User: How can a nanobody grip a site where exposed backbone and greasy side chains lie beside charged ones? The target is a YruB-family glutaredoxin-like protein.

Target: MRMPMEHSTGAQKAHASAEEKSAKAAKVYSTTTCPWCVKVKDFLKEHGVKYTEVNISTDEKAREEMFEKSGQMGVPVTEIGDEIIVGFNREALKKALHIS

Starting nanobody: QVQLVETGGGLVQPGGSLRLSCTASGFSVSDSDMNWVRQAPGKGLEWLSGIIAKTGKTYYADSVKGRFTISRDNAKNTLYLQMNSLQPDDTAVYFCAKDPGPGDDDGGYYAHPIWGQGTQVTVSS

Co-folded model of the target and the binder:
């Protein structure tokens, strides 16, 4: 819990706002020719979610990071806050993004 | 035309070993990330192991680490899976796959069309 002495009733609202922005920010591990990666990105765009994209074909450290986080070596993998979603899994993506 | 042919499956007793082979045509196994996946009866696809084209680095799912070994022979254009200490839970159709990735929630873990017909492994006493 952030300290209330930061410092007003607004601190609680700021925490909720920061969590909402974090929940809408995503990192997508992908390759150049990945059809399912396109589906993930389209889903994120449709729901107004900003994302960064990391191409693991050209970034060996990123592939190792993805493997450590997801337990497998293929794409797509989507990181939203602490959630790691393997594949184009609409229900997992909706849950991580707090969409019904 | 890209083709993958899996062989080497069969019936083994618990604790036994098998070596699966996957012969590729239409591309070099050294030029693509290659993987083994399996599908147990009534279940989705499970990723088992992969080998990175550029580095040759190997990766394993926790469920098979220490028992299975992926390798390739570039001269024979063939991918291998050495499976030791087999148990009934390893019963499945095994597929090799070129450049696989997770699919959608309906299409399973690694989606078509770049895998073979599969080879059946049955572990039973």
């Amino acid at each position: 819990m952030r300290m209330p002495m930061e410092h007003s009733t607004g601190a609680q609202k700021a925490h909720a706002s920061a969590e909402e922005k974090s929940a809408k920010a995503a990192k997508v591990y992908s390759t150049t020719t990945c059809p399912w990666c396109v589906k993930v990105k389209d889903f994120l765009k449709e729901h107004g979610v900003k994302y960064t994209e990391v191409n693991i074909s050209t970034d060996e450290k990123a592939r190792e990071e993805m493997f450590e986080k997801s337990g497998q070596m293929g794409v797509p993998v989507t990181e939203i806050g602490d959630e790691i979603i393997v594949g184009f899994n609409r229900e997992a993506l909706k849950k991580a993004l707090h969409i019904s | 035309q890209v083709q993958l042919v899996e062989t080497g499956g069969g019936l083994v007793q618990p604790g036994g070993s098998l070596r699966l082979s996957c012969t590729a045509s239409g591309f070099s196994v050294s030029d693509s990330d290659m993987n083994w996946v399996r599908q147990a009866p009534g279940k989705g696809l499970e990723w088992l192991s992969g080998i990175i084209a550029k580095t040759g680095k190997t990766y394993y799912a926790d469920s098979v680490k220490g028992r299975f070994t992926i390798s390739r022979d570039n001269a024979k254009n063939t991918l291998y899976l050495q499976m030791n200490s087999l148990q009934p839970d390893d019963t499945a159709v095994y597929f090799c796959a070129k450049d696989p990735g997770p699919g959608d929630d309906d299409g399973g873990y690694y989606a078509h069309p770049i895998w073979g017909q599969g080879t059946q492994v049955t572990v039973s006493s």

Model: It must replace the water it displaces with fitting nonpolar contacts and polar partners. Every structure and outcome here is a computed prediction, with nothing measured at the bench. Numbering runs sequentially along each chain, without an antibody scheme.

User: Take leucine in place of Pro100 and tyrosine in place of Pro102, in the CDR3 loop. Pro100 grazes target Gly74; Pro102 meets target Gly74, Val75, Val86 and Gly87. Would this improve our hit?

Model: Yes, a large predicted improvement, making this the incumbent, the design that further mutations build on. The pose shifts, and both new residues form backbone hydrogen bonds with target Val75. Tyr102 also bonds to target Gln72 and the Phe88 backbone. Replacing proline frees a backbone NH, which probably helps, though neither mutation is tested alone.

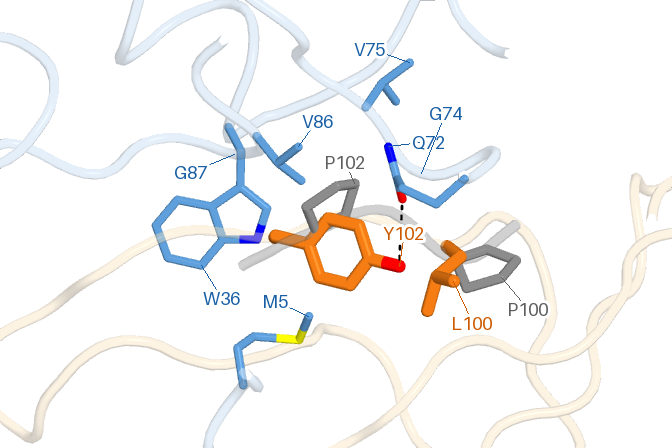
Leu100 and Tyr102 near target Gln72, Val75 and Val86, with the old binder overlaid: old side chains gray, new orange, target blue. Dashes in these pictures mark polar contacts in a single prediction; a bond that most other predictions lack is treated as absent in the text.

User: Before I order histidine in place of Gly101 and glycine in place of Pro113, are they predicted to hurt binding? In CDR3, Gly101 skims target Trp36 and Val75; Pro113 has no lasting partner.

Model: No, they look essentially neutral, so the incumbent stays. His101 rests against target Pro35, Trp36 and Val75, and Gly113 bonds to target Met1's backbone. Losing Leu100's bond to target Val75 may offset these gains.

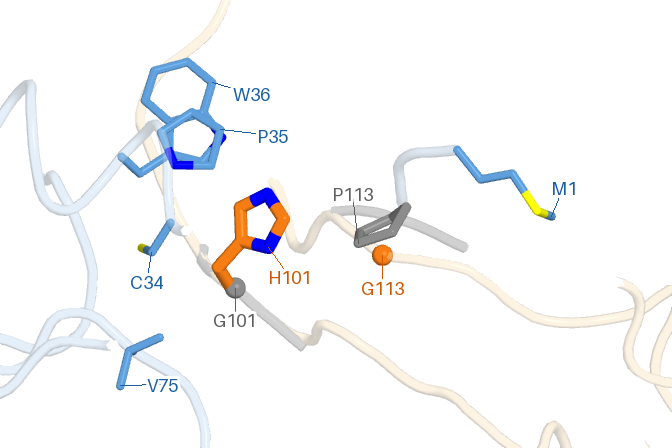
His101 and Gly113 with target Met1, Pro35, Trp36 and Val75.

User: Would predicted binding be better or worse with lysine in place of Tyr59, methionine in place of Gly103 and leucine in place of Tyr110? CDR2's Tyr59 contacts target Arg63, Glu64, Phe67 and Met73. In CDR3, Gly103 brushes target Trp36 and Phe88, and Tyr110 meets the target's N-terminal tail.

Model: Far worse, with no reliable pose. Losing Tyr59's broad aromatic contact is one plausible cause.

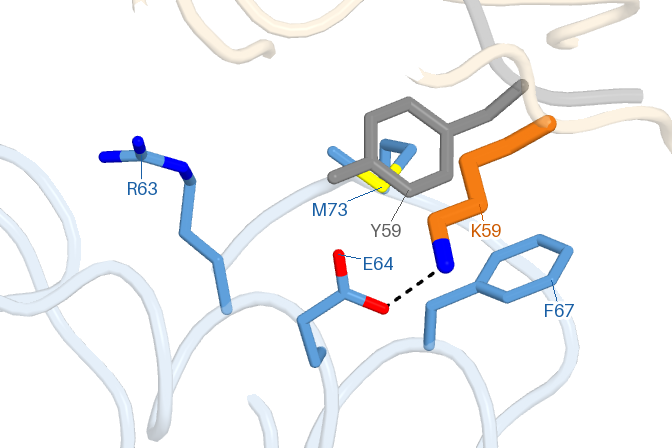
Lysine in place of Tyr59, with target Arg63, Glu64, Phe67 and Met73.

User: Would proline in place of both Leu100 and Tyr102, plus tryptophan in place of Tyr110, improve the incumbent? The first two pair with target Val75's backbone; Tyr110 lies against the tail.

Model: No, a large predicted setback, leaving the placement uncertain. Prolines cannot donate backbone hydrogen bonds, which likely matters here.

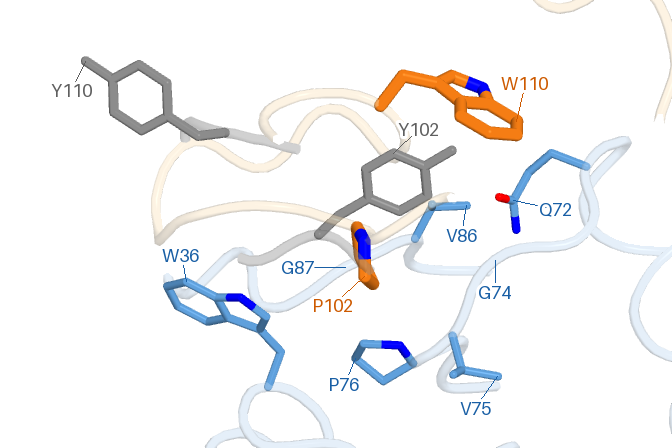
Pro102 and Trp110 with target Trp36, Val75 and Val86.

User: Are those same two prolines expected to hurt binding alongside glycine in place of Ala111, whose backbone bonds to target Met3?

Model: Yes, predicted binding suffers greatly, again without a dependable pose. The shared prolines are the likeliest cause in both designs.

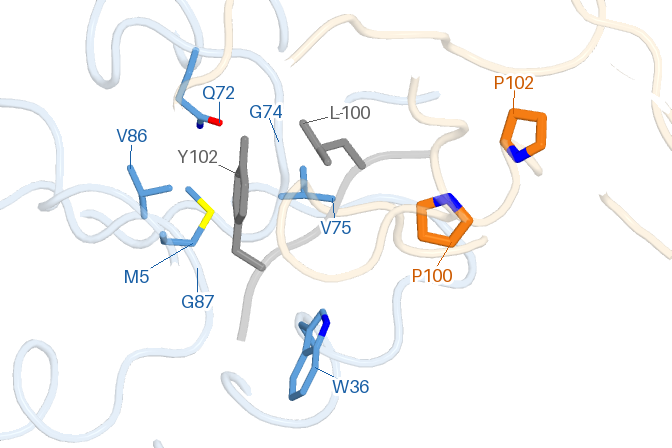
Pro100 and Pro102 overlaid on the earlier pose, near target Gly74, Val75 and Val86.

User: Better or worse with glutamate in place of Ile52 and methionine in place of both Gly101 and Ala111? CDR2's Ile52 touches target Arg63, Gly101 grazes target Trp36, and Ala111 bonds to target Met3.

Model: Far worse, by prediction. The pose shifts and tail contacts disappear. Glu52 forms a salt bridge with target Arg63 but approaches target Glu60, which may repel it. Neither methionine finds a firm contact.

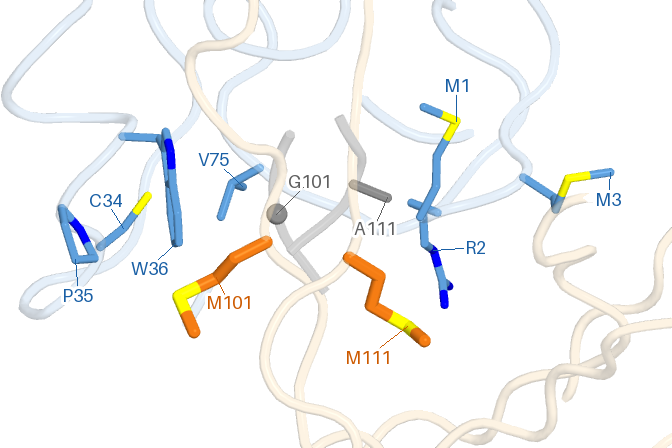
Met101 and Met111 with target Met3, Cys34, Pro35 and Trp36.

User: Would arginine in place of Tyr102 and tyrosine in place of Asp104 improve our hit? Tyr102 bonds to target Gln72, Val75 and Phe88; Asp104 bonds to target Phe88 and pairs with Arg90's charge.

Model: No, a large computed setback, with no trustworthy pose. Arginine may be a poor substitute for a ring beside target Gly74 and Val86, but the mutations are not separated.

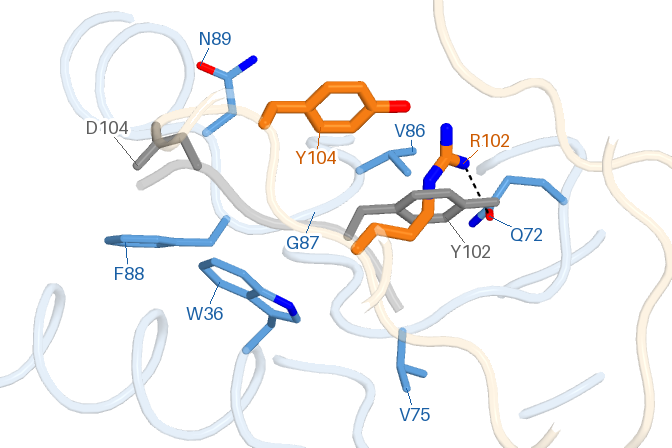
Arg102 and Tyr104 with target Gln72, Val86, Phe88 and Asn89.

User: Before I order tryptophan in place of Asp105 and phenylalanine in place of Ile114, do they hurt? In CDR3, Asp105 meets target Trp36 and forms a salt bridge with Arg2; Ile114 holds target Met1.

Model: Yes, predicted binding suffers. In a shifted pose, Trp105 only skims target Phe88 and Phe114 has no stable partner. The added bulk apparently fails to replace the contacts it removes.

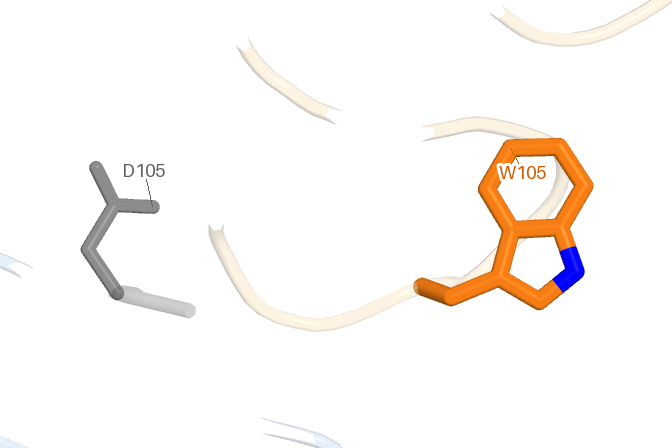
Tryptophan in place of Asp105, with the old binder overlaid on the new pose.

User: Better or worse with glutamine in place of Asp33, asparagine in place of Tyr59 and aspartate in place of Tyr110? CDR1's Asp33 pairs with target Arg63, Tyr59 covers the same helix, and Tyr110 meets the tail.

Model: Far worse, apparently, and no convincing pose emerges. Trading two rings for short polar groups probably sacrifices useful contact surface.

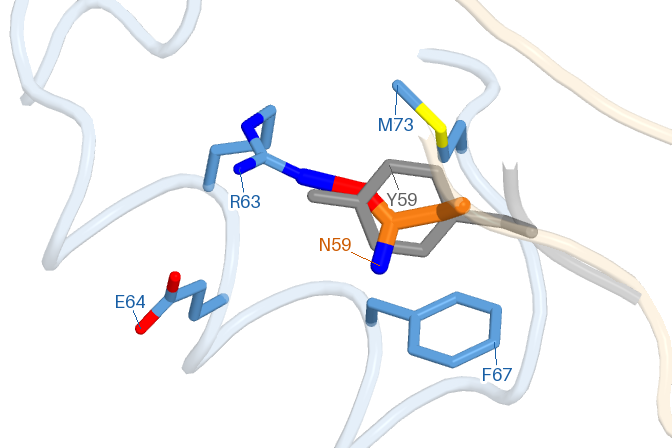
Asparagine in place of Tyr59, with target Arg63, Glu64, Phe67 and Met73.

User: Would tyrosine in place of Asp104 and proline in place of His112 improve the incumbent? Asp104 engages target Phe88 and Arg90; CDR3's His112 touches target Arg2 and Trp36.

Model: No, a predicted setback. Tyr104 keeps the backbone bond to target Phe88 and meets Asn89, but Pro112 loses touch as the pose shifts. Proline may constrain the loop unfavorably.

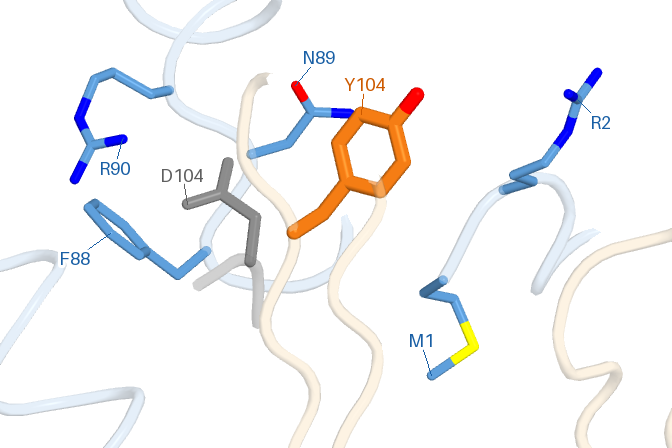
Tyrosine in place of Asp104, with target Phe88, Asn89 and Arg90.

User: Is there harm in ordering tyrosine in place of Leu100, methionine in place of Tyr109 and valine in place of His112? Leu100 bonds to target Val75, CDR3's Tyr109 contacts target Met5, Val86 and Asn89, and His112 meets target Arg2 and Trp36.

Model: Yes, modelled binding suffers badly. The pose is too uncertain for contacts to explain why.

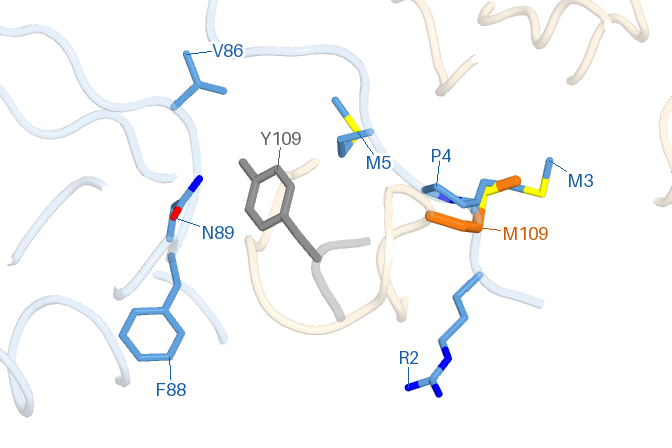
Met109 overlaid on the earlier pose, near target Met5, Val86 and Asn89.

User: Better or worse with tyrosine in place of Lys57 in CDR2, methionine in place of Asp104 and glutamine in place of Asp105? The originals form salt bridges with target Glu64, Arg90 and Arg2, respectively.

Model: Far worse, as computed. The pose moves, and only Met104 stays engaged, with target Phe88 and Asn89. Removing these charge pairs together may cost more than the replacements return.

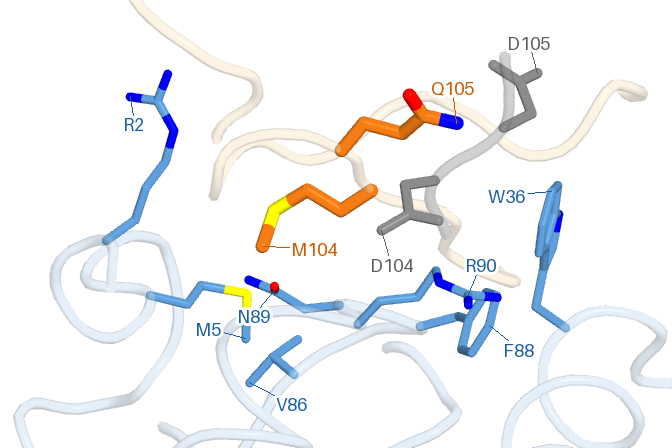
Met104 and Gln105 with target Arg2, Phe88, Asn89 and Arg90.

User: Would histidine in place of Gly101, tyrosine in place of Asp104 and leucine in place of Tyr109 improve our hit? Gly101 brushes target Trp36 and Val75, Asp104 holds target Phe88 and Arg90, and Tyr109 contacts target Met5, Val86 and Asn89.

Model: Yes, a large predicted improvement, and this design becomes the incumbent. In a shifted pose, His101 sits against target Cys34 and Pro35, Tyr104 against target Asn89, and Leu109 against target Val86. Binder Tyr110 now reaches target Trp36.

This packing seems to outweigh lost contacts with the tail and salt bridges to target Arg63 and Arg90. His101 and Tyr104 each appear in earlier designs that bring no gain, and Leu109 is never isolated, so credit belongs to the combination.

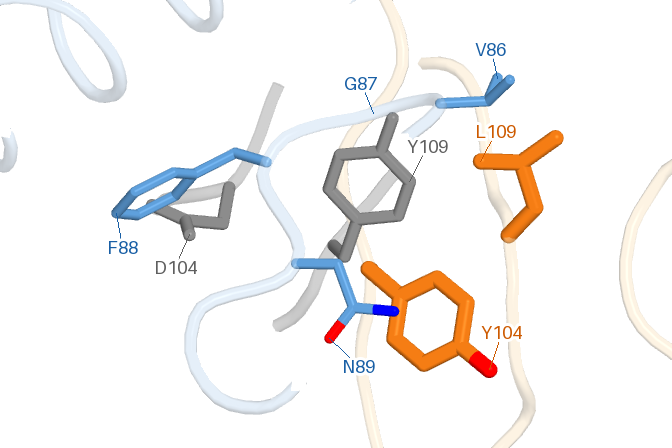
Leu109 and Tyr104 near target Val86, Phe88 and Asn89, with the old binder overlaid.

User: Before I order serine in place of Gly103 and phenylalanine in place of Tyr104, do they hurt? Gly103 skims target Trp36 and Phe88; Tyr104 rests on target Asn89.

Model: Yes, expected binding suffers. Ser103 meets target Trp36 and Phe104 retains target Asn89, but the pose shifts and binder Tyr110 loses Trp36. Glycine's flexibility or tyrosine's hydroxyl may matter.

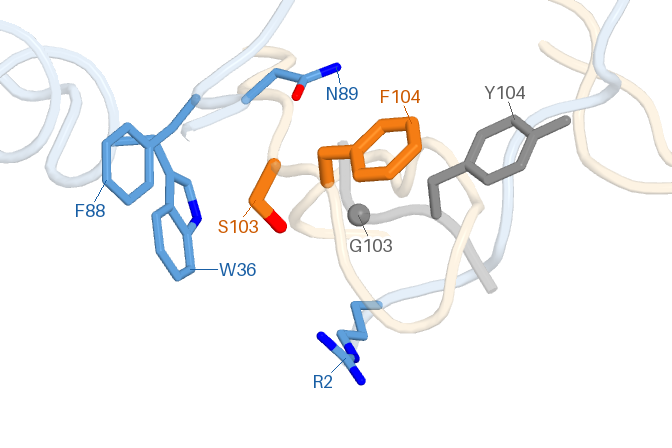
Ser103 and Phe104 near target Trp36, Phe88 and Asn89, with the old binder overlaid.

User: Better or worse with threonine in place of Tyr102, asparagine in place of Tyr104 and methionine in place of Tyr110? Tyr102 lies against target Gln72, Gly74 and Val86, Tyr104 against target Asn89, and Tyr110 against target Trp36.

Model: Far worse in the prediction. Thr102 keeps the backbone bonds but loses target Gln72 and Gly74, while Asn104 and Met110 make only glancing contact. Backbone pairing alone seems insufficient.

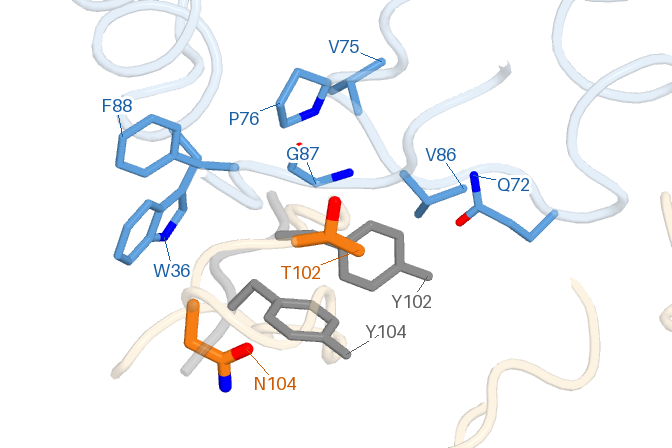
Thr102 and Asn104 with target Trp36, Val75, Val86 and Phe88.

User: Would histidine in place of Tyr102 and glutamine in place of Tyr104 improve the incumbent? Tyr102 links the backbones of target Val75 and Phe88; Tyr104 meets target Asn89.

Model: No, a large predicted setback. His102 keeps most contacts but loses the bond to target Phe88, Gln104 moves to target Trp36, and binder Tyr59 releases target Glu64. Other loop residues gain bonds to Phe88, so contacts only partly explain the drop.

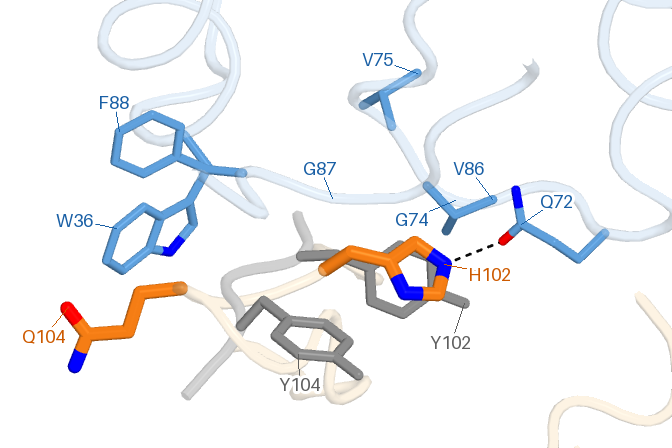
His102 and Gln104 with target Trp36, Gln72, Val75 and Phe88.

User: Would it hurt to order threonine in place of Lys57 and glutamate in place of Tyr102? Lys57 pairs with target Glu64; Tyr102 bonds to target Gln72, Val75 and Phe88.

Model: Yes, predicted binding suffers severely, with no credible pose. Losing a salt bridge while putting a charge beside target Val86 is probably costly.

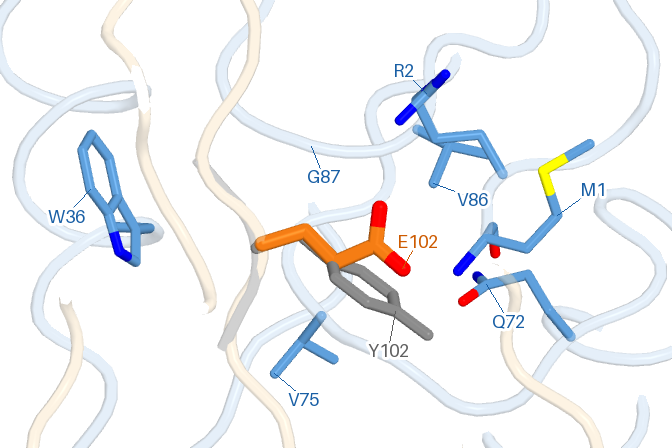
Glutamate in place of Tyr102, with target Gln72, Val75 and Val86.

User: Which design is best overall?

Model: The one carrying Leu100, His101, Tyr102, Tyr104 and Leu109, predicted to bind far better than the start, with a confidently modelled interface.

Final nanobody: QVQLVETGGGLVQPGGSLRLSCTASGFSVSDSDMNWVRQAPGKGLEWLSGIIAKTGKTYYADSVKGRFTISRDNAKNTLYLQMNSLQPDDTAVYFCAKDLHYGYDDGGLYAHPIWGQGTQVTVSS

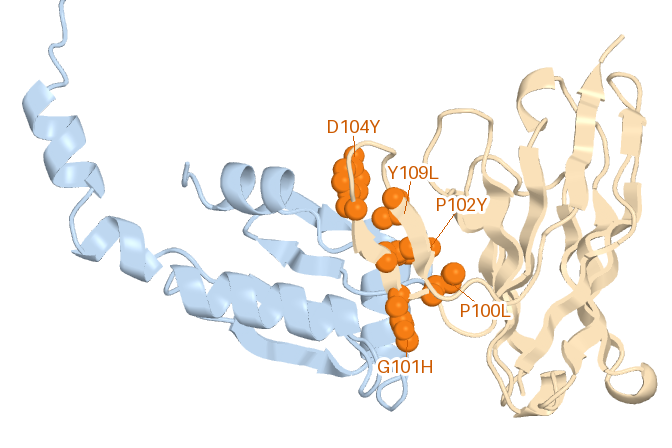
The final complex, target pale blue and binder pale orange, with mutated side chains as orange spheres.

User: What does this target want from a binder?

Model: The predictions favor a CDR3 whose backbone pairs with target Val75 and Phe88, with leucine at 100 and a tyrosine at 102 that reaches target Gln72. Around these, they favor a combination of histidine at 101 against target Cys34 and Pro35, tyrosine at 104 on target Asn89, aliphatic Leu109 on target Val86, and aromatic Tyr110 on target Trp36.

Outside CDR3, the favored design keeps aromatic Trp47 and Tyr59 over target Phe67 and Met73, nonpolar Ile52 beside target Arg63, and positive Lys57 opposite target Glu64. Tail contacts appear dispensable.

The predictions disfavor designs with prolines at 100 and 102, smaller or charged residues at 102 or 59, or an acid at 52. Because the mutations all come in groups, each single-position preference remains an inference.